# Side-chain preferences at the surface of a TfoX N-terminal domain

The surface covered by the binder was a methionine-rich patch of β-strands and surrounding loops on a TfoX N-terminal domain-containing protein from Asticcacaulis. The 93-residue minibinder laid helix 3 across this patch, with helices 2 and 4 reaching its edges.

Target sequence: MAYSDVTAMKVRDALGAVDISEKQMMGGLVFLINGNMTVSIKTLKTGVEQFMFRPGKDREDEALTIPGTRPMIHGGRRMTGFLFIDADDCDDVAFTQLLTMSRGFALLLPPK

Starting binder sequence: MKELEKILSPKDLKDLRRLLREFRQAKKEERETKKLLAAAAAAAGADSGDEELRREAERLSSRHISAVQSRISLKALIIFFREFDEAVEKLLQ

Folding the sequences together gives this model.
Amino acid sequence: MAYSDVTAMKVRDALGAVDISEKQMMGGLVFLINGNMTVSIKTLKTGVEQFMFRPGKDREDEALTIPGTRPMIHGGRRMTGFLFIDADDCDDVAFTQLLTMSRGFALLLPPK
Amino acid sequence: MKELEKILSPKDLKDLRRLLREFRQAKKEERETKKLLAAAAAAAGADSGDEELRREAERLSSRHISAVQSRISLKALIIFFREFDEAVEKLLQ
């Protein structure tokens, strides 16, 4: 068990009536709009729950002003357009802001 | 993959292999559509009145954008779920 059912329900409710699909992978859960990744959740082995949001390149810097957000770093370089945040740091205001940006970005992409 | 087989459960390893296959497929589609789009854009430019050439270029542009975004998002998912391992880094190259 590597994601919270409560958190998954919160994400489902917030994404609303768009064409949403979900994929379980590596113990976590990925949410997609028209086949495009929007937000993912997991619980670390330490018990820490995390979101990965996809605000996209153009809104990444805006999203990173939200306290607790961290850029995705790989090989010493930032993976633009993505960030993560611990669920304990992500209050309702931050969650709504990050989800709105990520939903908006996914809707700009061609459907898969 | 040998180091990851020691660390990951069989289910997680299966998921990682699937994500890596999808990542490689997205990279291939990106390369293929890049070539096709370049040719289609040149053809549409040479015969600017041909509506079908313009529509074909638009379809290829959408496919290319989708392939690029799939490559990027699959890499991010692999990194997010894998928790940063040198072996994973090599597989993403």

All structures and effects on binding were computed, not measured, and reflect a structure prediction model's assessment of the interface. Each variant was made from, and compared with, the current lead, initially the starting design.

## Helix 3 and the helix 2 flank

The first variant, I72->V, shortened a helix 3 side chain that rested on target F82. By the model, binding was about as likely as before, and the substitution was not kept. Valine still reached target F82, suggesting that the extra methyl group was dispensable.

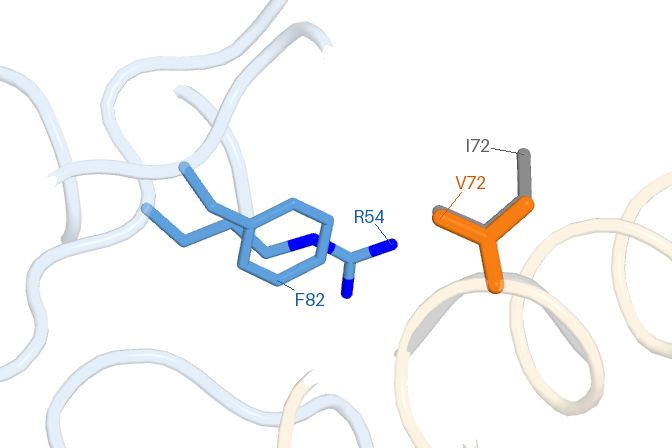
I72->V is shown with the old side chain in gray, the new one in orange, and target R54 and F82 in blue. In every panel, a dashed line is a polar contact in that particular model; the text counts only contacts that most of the models share.

D12->K + K75->I altered a helix 2 contact with target M26 and a helix 3 contact with target H74 and M79. The prediction hardly moved, and the current lead stood. K12 still met target M26, although binder L16 no longer did, and I75 retained only target M79.

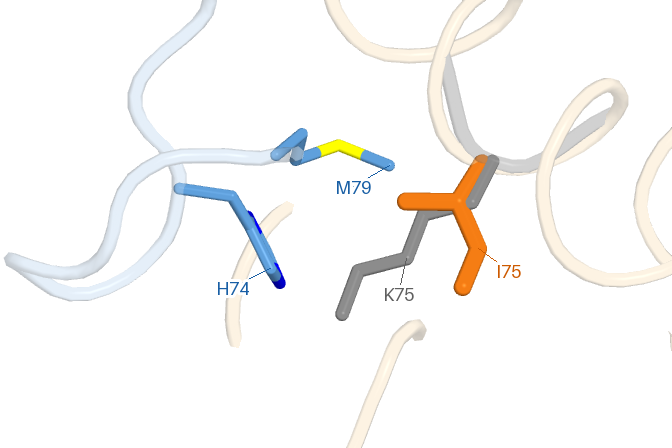
K75->I is shown beside target H74 and M79.

D15->F replaced a helix 2 aspartate that lay against target M25 and hydrogen-bonded to the backbone of target M26. The model judged this variant far less likely to bind. Phenylalanine only grazed target Q24 and M26, so it probably sacrificed the hydrogen bond without gaining useful packing.

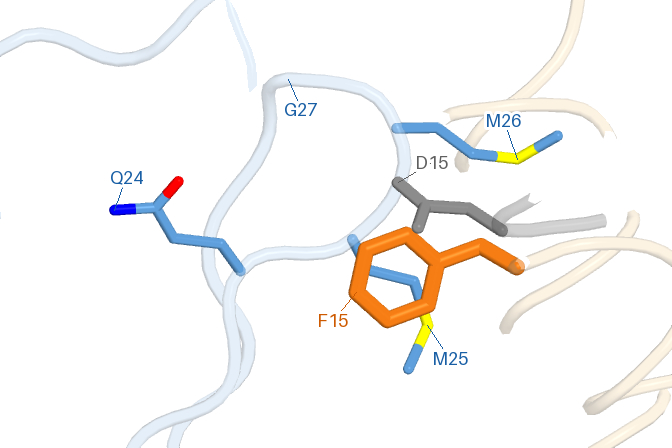
D15->F is shown with target Q24, M25, M26 and G27.

D15->N + F80->H changed the same aspartate and a helix 3 ring that contacted target S40 to K42 and Q50 to M52. Predicted binding became less likely. N15 scarcely reached target M26, while H80 hydrogen-bonded to target S40 and Q50. Either the loss of the aspartate's contacts or a polar ring beside target M52 and F84 could have been responsible.

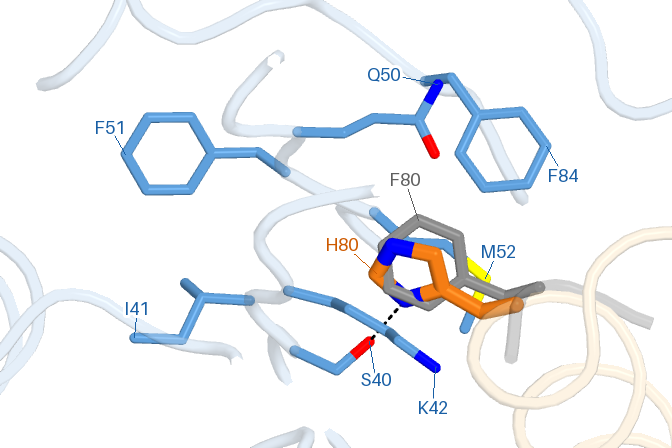
F80->H is shown among target S40, I41, K42, Q50, M52 and F84.

## The end of helix 3 and outlying positions

In I79->F + R82->V, the original isoleucine touched target M72, H74 and M79, whereas the arginine had no stable partner on the target. The variant was more likely to bind, by the model, and became the current lead. F79 lay against target H74 and M79, V82 reached target M26, and binder D85 gained a hydrogen bond to target H74. Added nonpolar packing plausibly helped, although neither substitution was tested alone.

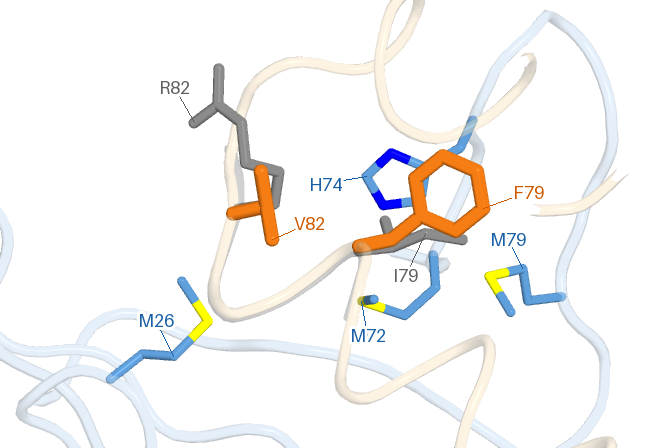
I79->F + R82->V is shown with target M26, M72, H74 and M79.

F80->E + D85->Y replaced both the ring lying on the target's strands and the helix 4 aspartate bonded to target H74. Binding was far less likely in the model, which could not place the binder reliably. Burying a charge near target M52 and losing the aspartate's hydrogen bond were both possible causes.

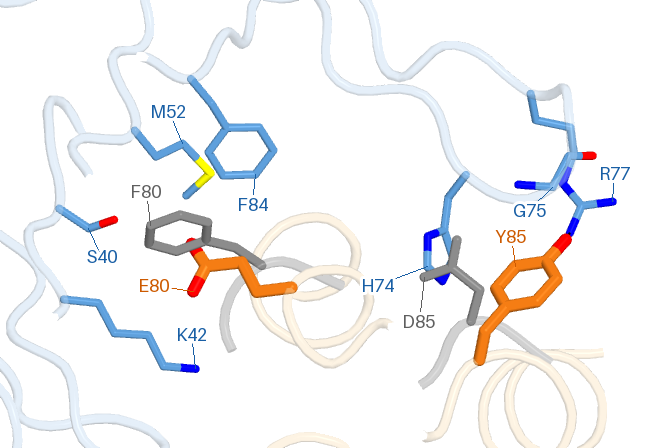
F80->E + D85->Y is shown with target S40, K42, M52, H74 and F84.

A41->E introduced a charge at a helix 2 position with no persistent target contact. The modelled likelihood of binding was essentially unchanged, and alanine stayed. Glutamate also found no partner, as expected away from the interface.

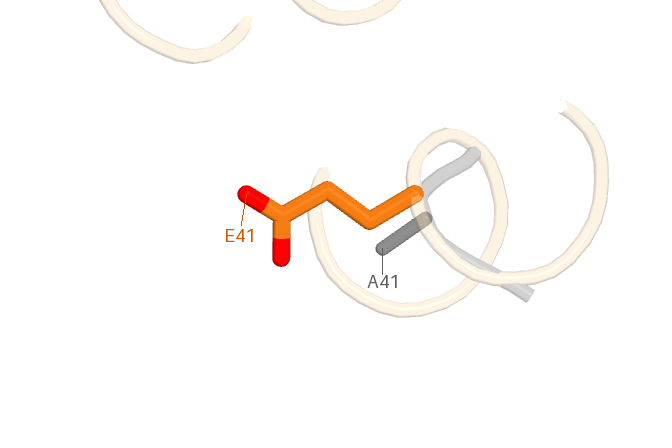
A41->E is shown with no target residue near enough to draw.

A76->G removed a helix 3 methyl group nestled against target M52, M79 and F82. This made the design less likely to bind, according to the model. Glycine only brushed those residues, probably leaving a gap, and its flexibility may also have loosened the helix.

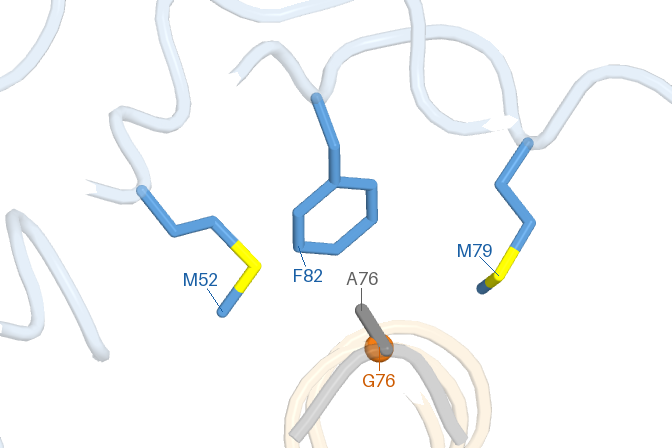
A76->G is shown against target M52, M79 and F82.

I72->K + F80->L exchanged the isoleucine on target F82 and the ring on the target's strands. The model rated binding less likely. K72 made only marginal contact with target M79 and F82, and L80 kept target M52 alone. The cost could have come from lost packing at position 72, an awkward fit of leucine, or both.

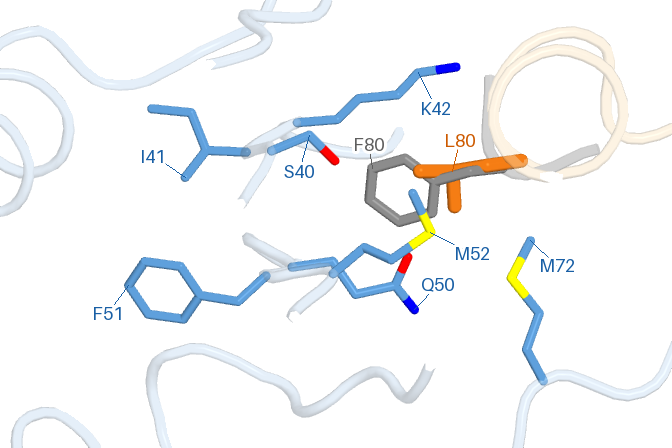
F80->L is shown with target S40, K42, Q50, M52 and M72.

E89->Y replaced a helix 4 glutamate that hydrogen-bonded to the backbone of target G75. Predicted binding stayed about level, and the current lead was retained. Tyrosine merely skimmed target R77, suggesting that the hydrogen bond had contributed little.

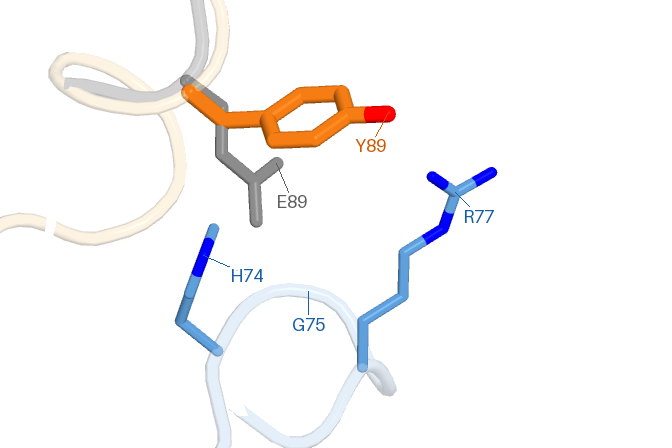
E89->Y is shown near target H74, G75 and R77.

F81->L + E89->G removed that glutamate along with a helix 3 ring touching target M25, M26, G28, V30 and K42. The model found the pair about as likely to bind as the current lead, so it was not adopted. G89 had no lasting contact, but L81 still met target M25 and M26, which may have been enough packing.

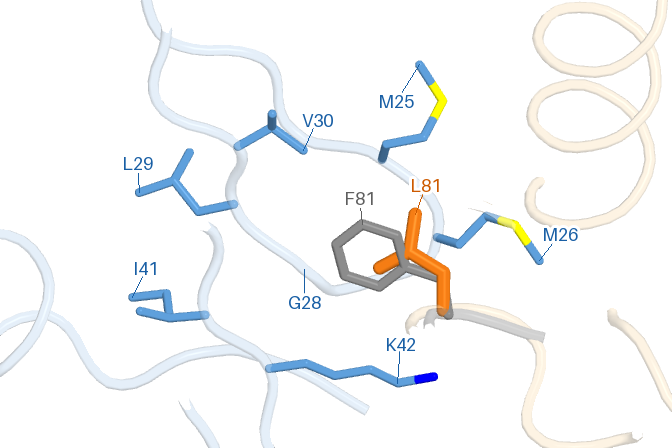
F81->L is shown with target M25, M26, G28, V30 and K42.

S73->A + F80->A changed a helix 3 serine in glancing contact with target M37, R54, F82 and K112, together with the ring on the target's strands. By the model, this variant was more likely to bind, and both substitutions were carried forward. A73 remained in light contact, A80 met target M52 and F84, and binder D15 and L16 regained target M25 and M26, respectively. The backbone of binder Q69 also bonded to target R54. Smaller, helix-favoring residues may have seated the binder better, but their separate contributions were unresolved.

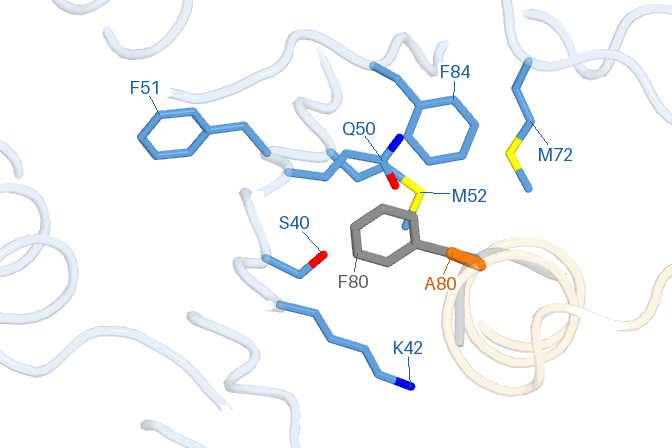
F80->A is shown among target S40, K42, Q50, M52 and F84.

## The target's M26 loop and the interface rim

L8->N + D12->S placed small polar residues at a loop position and a helix 2 position that both contacted target M26. Predicted binding was far less likely, and no dependable pose emerged. Because position 12 had tolerated lysine, loss of the leucine's hydrophobic cover seemed the likelier cause.

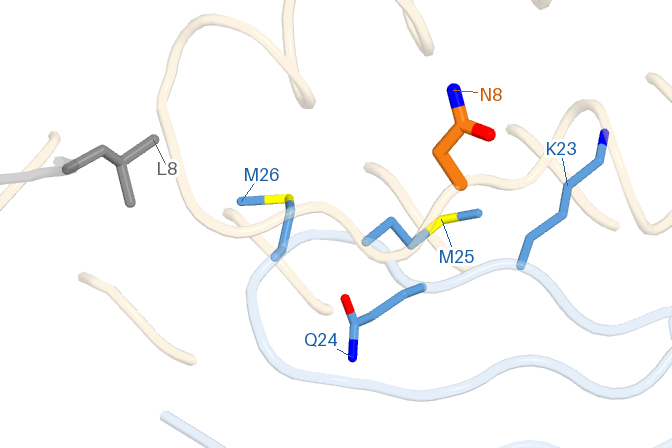
L8->N, overlaid on the earlier design's pose, is shown with target K23, Q24, M25 and M26.

L16->P altered another helix 2 neighbor of target M26. The model made this variant far less likely to bind and left its placement uncertain. Proline lacks the amide hydrogen needed within a helix and probably distorted this segment.

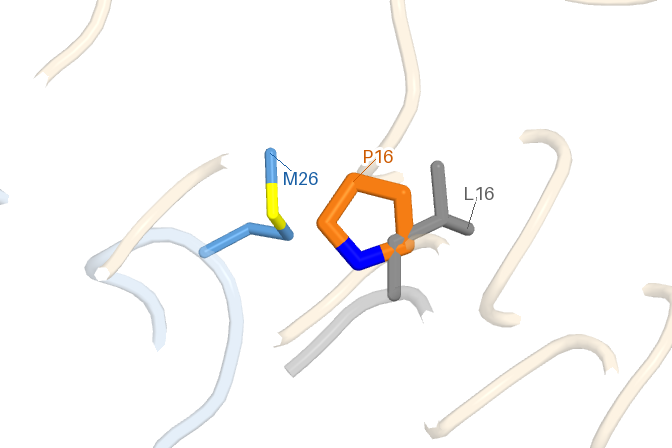
L16->P is shown beside target M26.

A73->F + E83->V changed an alanine lightly touching target M37, R54 and F82, and a loop glutamate that formed a salt bridge with target K42 and contacted target L44 and K45. The computed likelihood of binding fell sharply, with no reliable arrangement of the complex. The ring may have crowded the interface, while valine could not preserve the salt bridge.

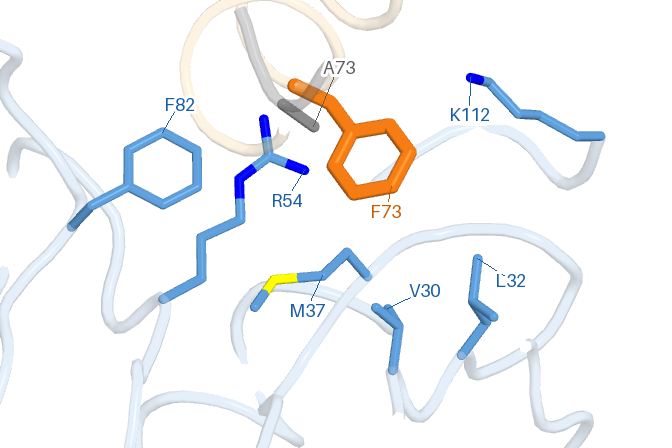
A73->F is shown with target V30, L32, M37, R54, F82 and K112.

E89->M replaced the glutamate bonded to the backbone of target G75. Binding became more likely, by the model, and this variant took over as the current lead. Methionine lay against target G75, and binder D85 recovered its hydrogen bond to target H74. A flexible nonpolar chain apparently fitted this loop in a way that tyrosine and glycine had not.

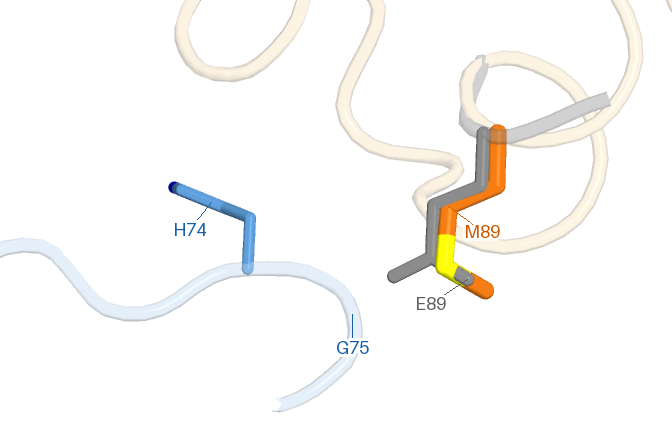
E89->M is shown beside target H74 and G75.

D12->I + S62->E changed the aspartate on target M26 and a helix 3 serine on target P110. The model considered the result less likely to bind. I12 kept its contact, but E62 hardly reached target P110, and binder D85 lost target H74. These losses may have mattered, though the contacts did not reveal which substitution was responsible.

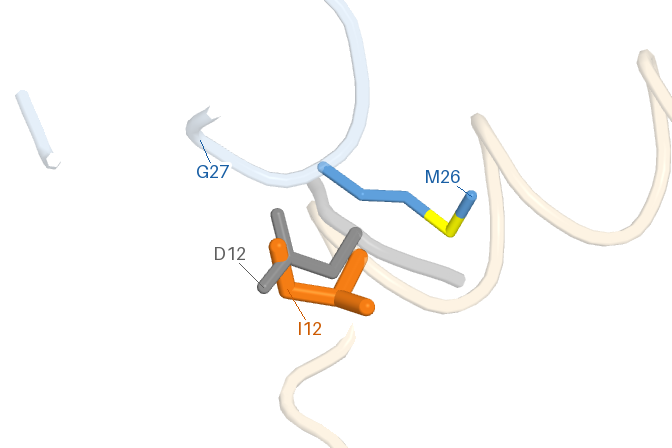
D12->I is shown near target M26 and G27.

D12->E + L16->P altered two helix 2 residues resting on target M26. This variant was predicted to be far less likely to bind. P16 still touched that methionine, but E12 only grazed it and binder V82 lost it. As with proline alone, a distorted helix was the probable explanation.

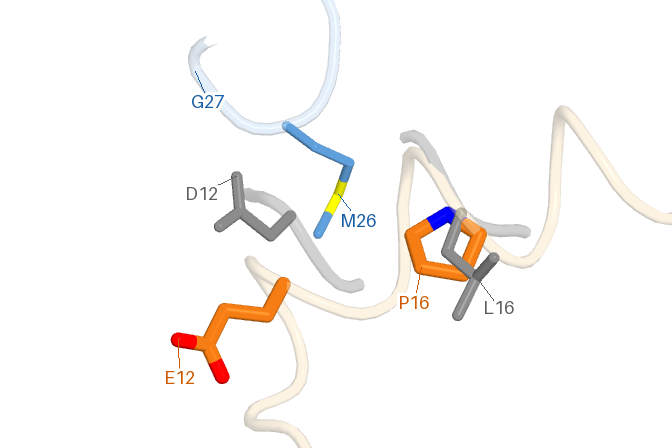
D12->E + L16->P is shown with target M26 and G27.

## The interface as a whole

The best design carried S73->A + I79->F + F80->A + R82->V + E89->M. By the model, it was far more likely to bind than the starting design, and its interface was predicted with confidence.

Final binder sequence: MKELEKILSPKDLKDLRRLLREFRQAKKEERETKKLLAAAAAAAGADSGDEELRREAERLSSRHISAVQSRIALKALIFAFVEFDEAVMKLLQ

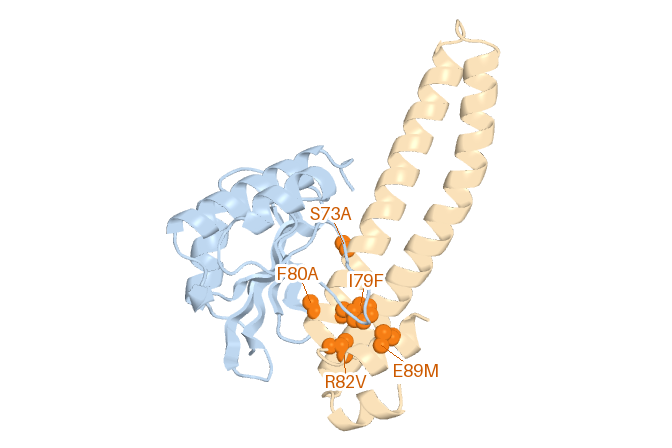
The final complex is shown with the target in pale blue, the binder in pale orange and the substituted side chains as orange spheres.

The predictions favored a nonpolar face on helix 3, with alanines at binder positions 73, 76 and 80 set among the larger I72, L77, F79 and F81. Binder L8, L16 and V82 supplied hydrophobic cover for target M26, whose backbone was held by binder D15. At the rim, the preferred design joined binder Q69, S70, E83 and D85 through polar contacts to target R54, K112, K42 and H74, respectively, and laid binder M89 on target G75.

The substitutions most clearly disfavored in the binder were phenylalanine at 15, proline at 16 and glycine at 76. Evidence from paired substitutions also argued against polar or charged residues at 8, 72 and 80, bulk at 73, and removal of the acidic side chains at 83 and 85.